The target was ubiquitin-like modifier protein SAMP2 from Haloarculaceae.

Target sequence: MDVTCEVLGGGTHELELDADATYGDVLEAVGLSTQEASVLVGDSPVPEDRRIEVDSVQVLRLIKGGATPGGT

Starting nanobody, numbered sequentially rather than by an antibody scheme: QVQLQESGGGLVQAGGSLRLSCTTSGFTFSLYANSWFRQAPGEEREFVGRIGRLGSAKRYADSVKGRFTISRDNAKNTFYLQMNSLKTEDTAVYYCAASELGDDDPYWGQGTQVTVSS

Co-folded model of the target and the binder:
Amino acid sequence: MDVTCEVLGGGTHELELDADATYGDVLEAVGLSTQEASVLVGDSPVPEDRRIEVDSVQVLRLIKGGATPGGT
Amino acid sequence: QVQLQESGGGLVQAGGSLRLSCTTSGFTFSLYANSWFRQAPGEEREFVGRIGRLGSAKRYADSVKGRFTISRDNAKNTFYLQMNSLKTEDTAVYYCAASELGDDDPYWGQGTQVTVSS
């Protein structure tokens, strides 16, 4: 199946995934781990082991280097 | 000692096909994803495509999508790039790269020349 992936703050990529692919496969295709990125559908995080039921996702890279007070 | 060795490059006429191989050693193959890059003289290195660790997730540059196929054989510790419908603009040195997820510092092969003549 073809899935469009937008890495927020980065580029847009067209992914070729198996028909039973999960959201973790999105991260495999863009070379990111679950420790450094999250997959979003409609601005909401999705579990990495859930099957993909959409044709477009976003990837949000997580902040490195510890906690920031106040979340700014 | 980590080693990546590309092979299968050469001279081919436009419209032809080549299969590149990247044999690896010195790391646990199943933990590494493969990416292919290419570089023509006087140009920046260009992403060609990527295959994930399980082989179920692939990504290709727009310029090669539908013509190139990345695969891997975990039994032979080898990555492959099948190149079909070759064009003269595909002429470049092709590099195999291997990385763990989240690692920005991949292992690189030395490259193999692909030359497509009209």
């Amino acid at each position: 199946m073809d899935v469009t992936c937008e890495v927020l703050g980065g580029g847009t990529h067209e992914l070729e995934l198996d028909a039973d692919a999960t959201y973790g496969d999105v991260l495999e295709a863009v070379g990111l781990s679950t420790q450094e990125a999250s997959v979003l559908v409609g601005d909401s995080p999705v579990p990495e082991d859930r099957r993909i039921e959409v044709d477009s996702v976003q990837v949000l890279r997580l902040i490195k280097g510890g906690a920031t007070p106040g979340g700014t | 000692q980590v080693q990546l060795q590309e092979s299968g490059g050469g001279l081919v006429q436009a419209g032809g096909s080549l299969r590149l191989s990247c044999t690896t050693s010195g790391f646990t193959f199943s933990l590494y994803a493969n990416s292919w890059f290419r570089q023509a003289p006087g140009e920046e290195r260009e992403f060609v495509g990527r295959i994930g660790r399980l082989g179920s997730a692939k990504r290709y540059a727009d310029s090669v999508k539908g013509r190139f196929t990345i695969s891997r054989d975990n039994a032979k510790n080898t990555f492959y790039l099948q190149m079909n419908s070759l064009k003269t603009e595909d002429t470049a040195v092709y590099y195999c790269a291997a990385s763990e997820l989240g690692d920005d510092d991949p292992y690189w092969g030395q490259g193999t020349q692909v030359t497509v003549s009209s």

All structures and effects on binding described here were computed predictions, not measurements.

The first trial, A57P, put proline in the binder's CDR2 loop, where Ala57 rested against target Asp25 and Ala29. The substitution was predicted to be strongly affinity-reducing. No reliable binding pose emerged, perhaps because proline's ring restricts the backbone and removes its amide hydrogen. The starting sequence remained the working design.

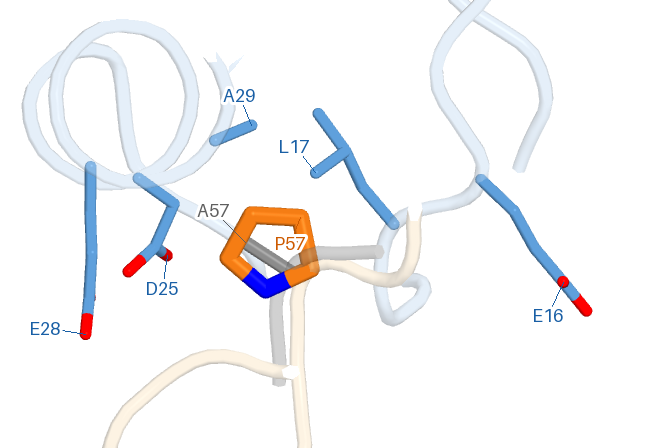
A57P is shown with the old side chain in gray, the new one in orange, and target residues including Asp25 and Ala29 in blue. The close-ups each come from a single predicted structure, whose polar contacts are dashed; the text goes by what most predictions agree on, which may be fewer bonds.

R59S shortened a CDR2 arginine that lay against target His13 and Leu15 and hydrogen-bonded to His13 and the Ala29 backbone. Carrying R59S, the binder was severely impaired in predicted binding. It could not be placed confidently on the target, and serine was probably too short to reach those partners.

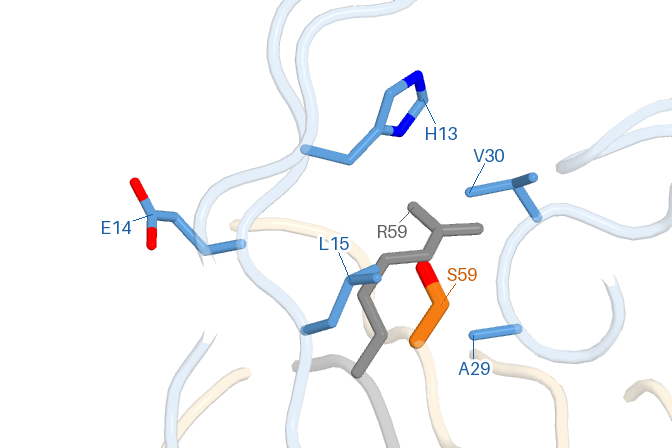
R59S is shown with target His13, Leu15 and Ala29.

A57H replaced the binder methyl group touching target Asp25 and Ala29 with an imidazole ring. The takeaway was that modelled binding deteriorated sharply. The pose was again uncertain, possibly because the ring had no room beside the target helix.

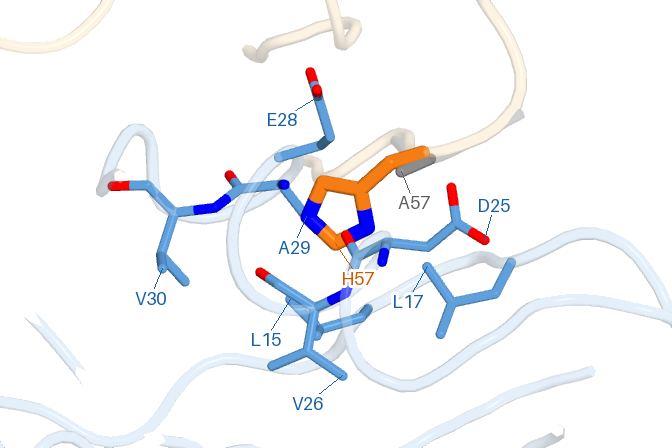
A57H is overlaid on the working design's pose, near target Leu17, Asp25 and Ala29.

L54N changed a CDR2 leucine that had no consistent contact with the target. It made the binder stickier in the prediction and entered the working design. Asn54 hydrogen-bonded to target Asp25, while binder Ser56 switched a hydrogen bond from Asp25 to target Asp18. An amide able to donate to a carboxylate likely suited this acidic patch better than a hydrocarbon did.

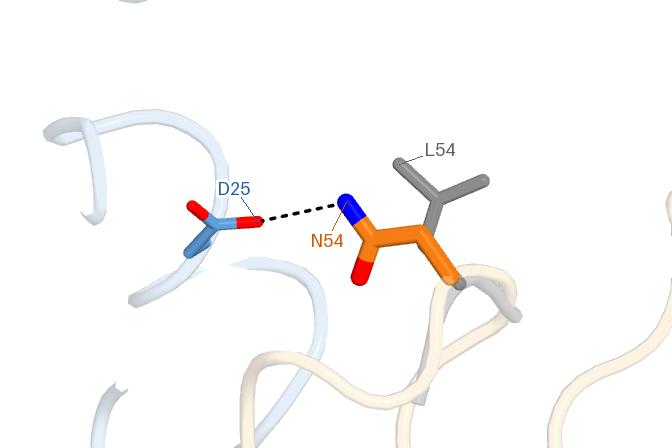
L54N is shown beside target Asp25.

A57V added two methyl groups to the binder alanine facing target Asp25 and Ala29. The variant was expected to bind far more weakly than the working design. Valine kept both contacts and reached target Leu15 and Leu17, but binder Ser56 traded its packing against Asp18 for Ala21, and binder Leu101 lost touch with target Gly31. The extra bulk may have unseated neighboring parts of the interface.

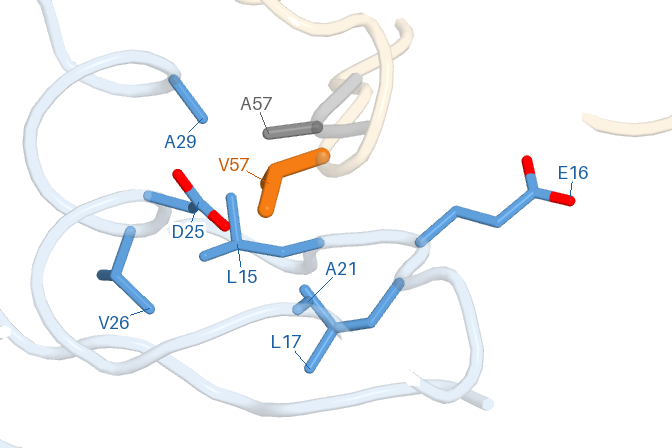
A57V is shown among target Leu15, Leu17, Asp25 and Ala29.

In CDR3, G102Y replaced a glycine whose backbone hydrogen-bonded to that of target Gly31. The computed effect was a large loss of affinity. Tyrosine lay against target Glu36, but the backbone bond disappeared, and binder Leu101 came away from target Gly31 and Ser33. Glycine probably allowed a close approach that the aromatic residue prevented.

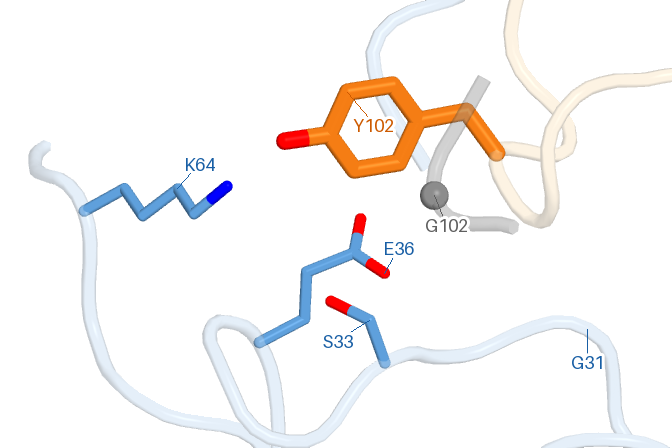
G102Y is shown with target Gly31, Ser33 and Glu36.

N54V exchanged the binder asparagine bonded to target Asp25 for valine. With this substitution, the binder was impaired in predicted binding. Valine only grazed target Asp25 and Glu28, and binder Ser56 lost a hydrogen bond to Asp18. Like the original leucine, valine has no side-chain donor, which likely explained the decline.

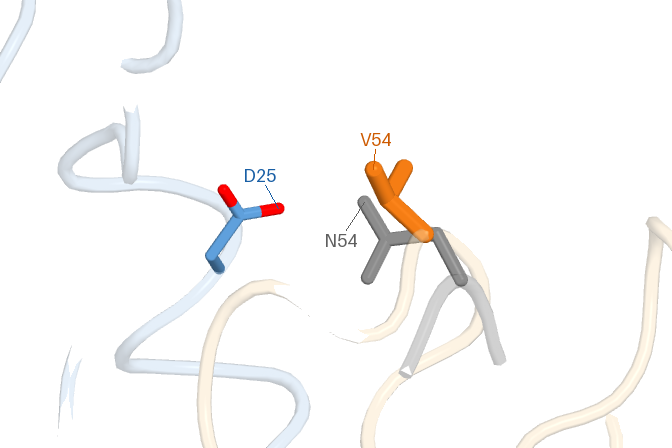
N54V is shown next to target Asp25.

R50G removed a CDR2 side chain that hydrogen-bonded to the backbone of target Glu28 and leaned on Ala29. Here, modelled binding deteriorated greatly. No dependable pose was found, suggesting that arginine's long reach helped anchor the binder to the helix.

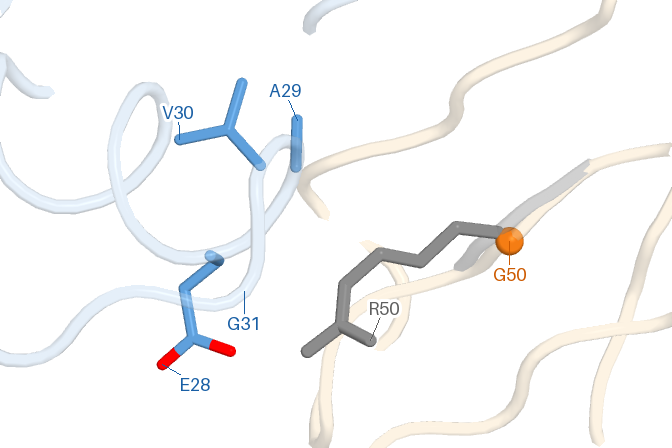
R50G is overlaid on the working design's pose, near target Glu28 and Ala29.

A57G stripped away the binder methyl group that met target Asp25 and Ala29. It rendered the binder much less sticky in the prediction. The complex had no well-defined arrangement, plausibly because glycine both gave up packing and loosened the backbone. Alanine had now outperformed smaller and larger replacements alike, pointing to a closely fitted space.

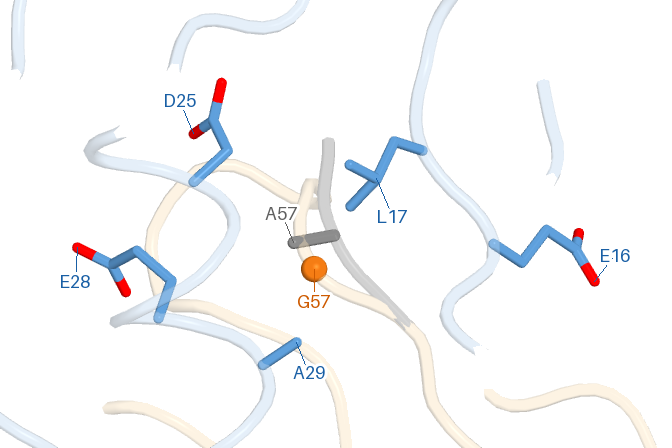
A57G is overlaid on the working design's pose, near target Asp25 and Ala29.

S99D placed a negative charge in CDR3, where serine had made no lasting target contact. The variant was expected to bind more strongly and became the working design, with L54N retained. Asp99 merely brushed target Pro69, so the contacts did not explain the gain.

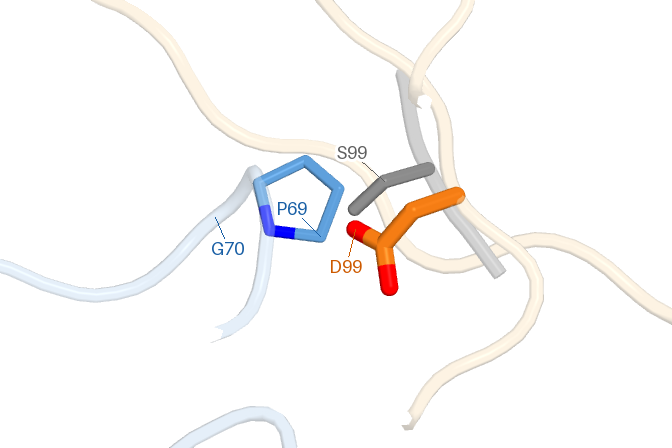
S99D is shown with target Pro69 and Gly70.

R59Y replaced the binder arginine that, in this working design, lay against target His13 and Leu15 and hydrogen-bonded to the Ala29 backbone. The prediction classed it as strongly affinity-reducing. Tyrosine preserved the packing but lost the hydrogen bond. Together with R59S, this suggested that the position needed arginine's far-reaching donor group, its positive charge, or both.

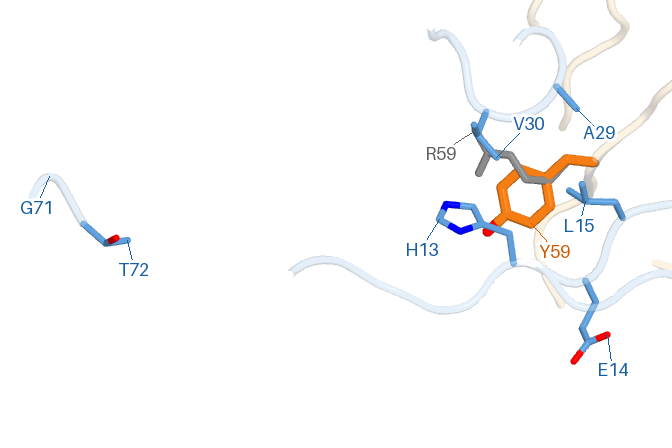
R59Y is shown alongside target His13, Leu15 and Ala29.

G55H added a side chain to a CDR2 glycine that only skimmed target Asp18. Carrying it, the binder had poorer predicted binding than the working design. Yet His55 hydrogen-bonded to Asp18, and binder Ser56 regained its bond to target Asp25. The contacts did not account for the loss, though the loop may have depended on a backbone shape that glycine adopts easily.

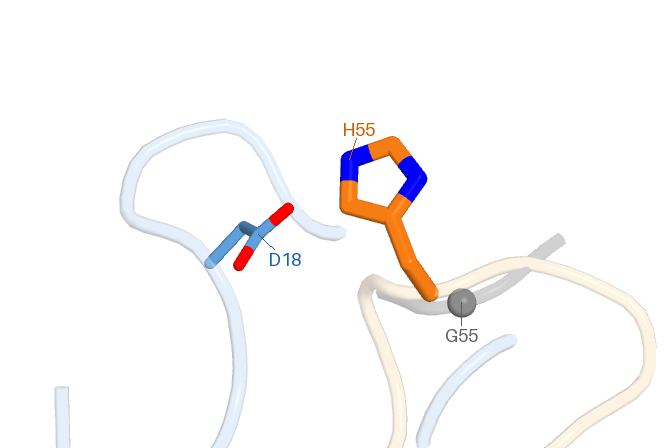
G55H is shown beside target Asp18.

N54K put lysine in place of the binder asparagine that hydrogen-bonded to target Asp25. Modelled binding held roughly steady, and the working design kept asparagine. Lysine formed a salt bridge with Asp25, but the pose shifted and binder Ser56 no longer nestled against target Asp18. The gain and the loss may have cancelled.

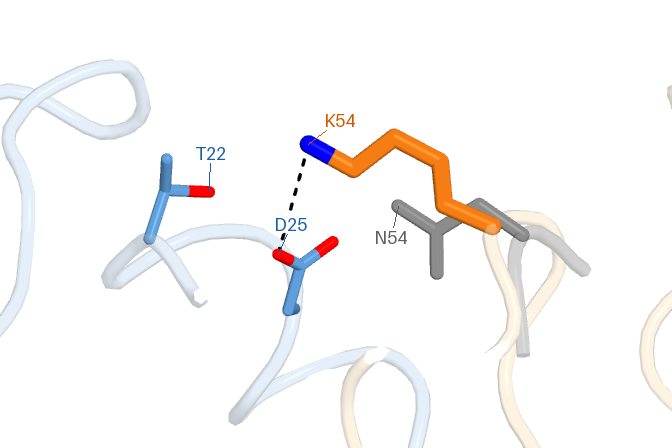
N54K is shown with target Thr22 and Asp25.

S56R lengthened a CDR2 serine that touched target Asp18 and held it through backbone and side-chain hydrogen bonds. The substitution made the binder stickier by computation and joined L54N and S99D in the working design. Arg56 kept the backbone bond, stretched across target Asp18, Asp20, Ala21 and Asp25, and formed a salt bridge with Asp25. A long, positive side chain apparently complemented this cluster of carboxylates.

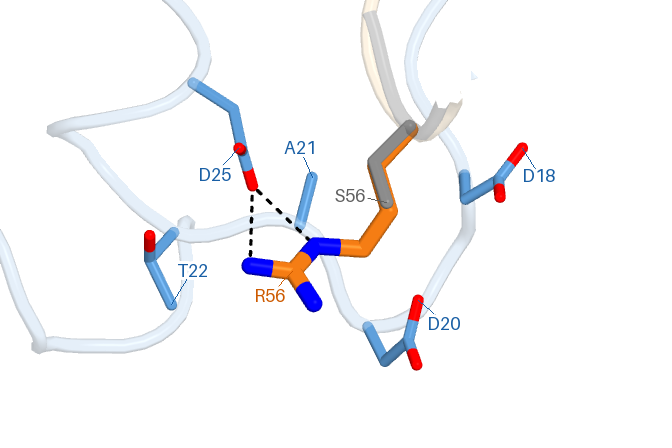
S56R is shown among target Asp18, Asp20, Ala21 and Asp25.

R53P altered a CDR2 arginine that engaged target Glu28 through packing, a salt bridge and a hydrogen bond from its own backbone. The variant was expected to show far weaker binding than the working design. Only the packing survived, and binder Leu101 lost contact with target Ser33. Proline has neither a charge nor a backbone amide hydrogen, and either absence could have been responsible, as could its rigidity.

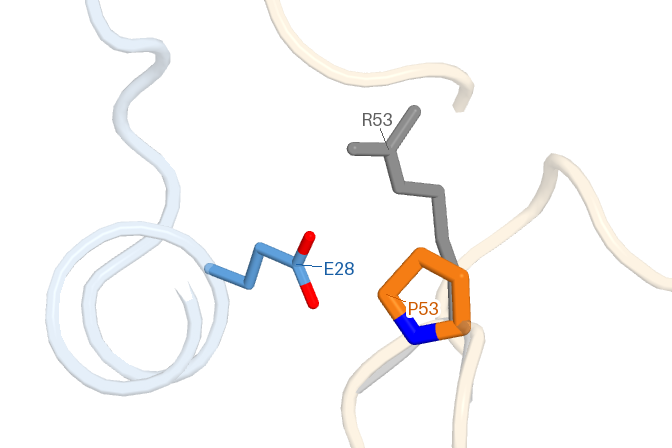
R53P is shown next to target Glu28.

G102F introduced phenylalanine at the CDR3 glycine bonded to the backbone of target Gly31. It was predicted to be affinity-reducing and was not kept. The ring met target Gln35, and binder Arg59 gained contact with target Val30, but the Gly31 bond was lost. As with tyrosine, new packing seemed unable to make up for that backbone pairing.

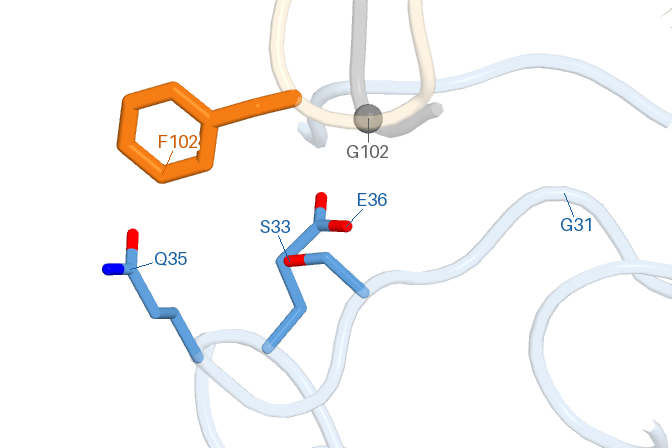
G102F is shown with target Gly31, Ser33, Gln35 and Glu36.

The best design overall carried L54N, S56R and S99D. It had a confidently modelled interface and was predicted to bind far better than the starting nanobody.

Final sequence: QVQLQESGGGLVQAGGSLRLSCTTSGFTFSLYANSWFRQAPGEEREFVGRIGRNGRAKRYADSVKGRFTISRDNAKNTFYLQMNSLKTEDTAVYYCAADELGDDDPYWGQGTQVTVSS

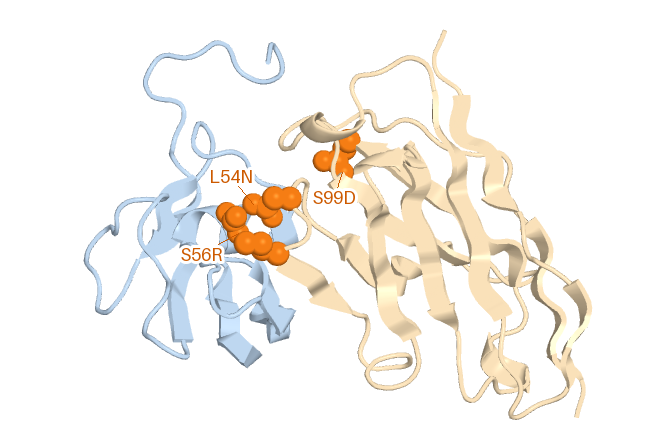
The final complex is shown with the target in pale blue, the binder in pale orange, and the side chains that differ from the start as orange spheres.

Taken together, the predictions favored a binder whose CDR2 brought positive charge and hydrogen-bond donors to SAMP2's acidic helix and the loop before it. Binder Arg50 and Arg59 reached the target backbone at Glu28 and Ala29, while Arg53 and Arg56 paired with the carboxylates of Glu28 and Asp25. Position 54 did best with a donor for target Asp25, asparagine and lysine being about equal. Backbone hydrogen bonds joined binder Arg56, Lys58 and Gly102 to target Asp18, Glu16 and Gly31, respectively. In CDR3, Leu101 supplied packing, and aspartate was preferred to serine at position 99 for reasons that remained unclear.

The predictions also favored keeping the binder's small residues, with alanine at 57 and glycine at 55 and 102. They argued against proline at 53 or 57, aliphatic side chains at 54, aromatic rings at 55 or 102, and giving up the arginine at 50 or 59. Extra contacts alone did not ensure better predicted binding, especially when they came at the cost of a hydrogen bond to the target's backbone.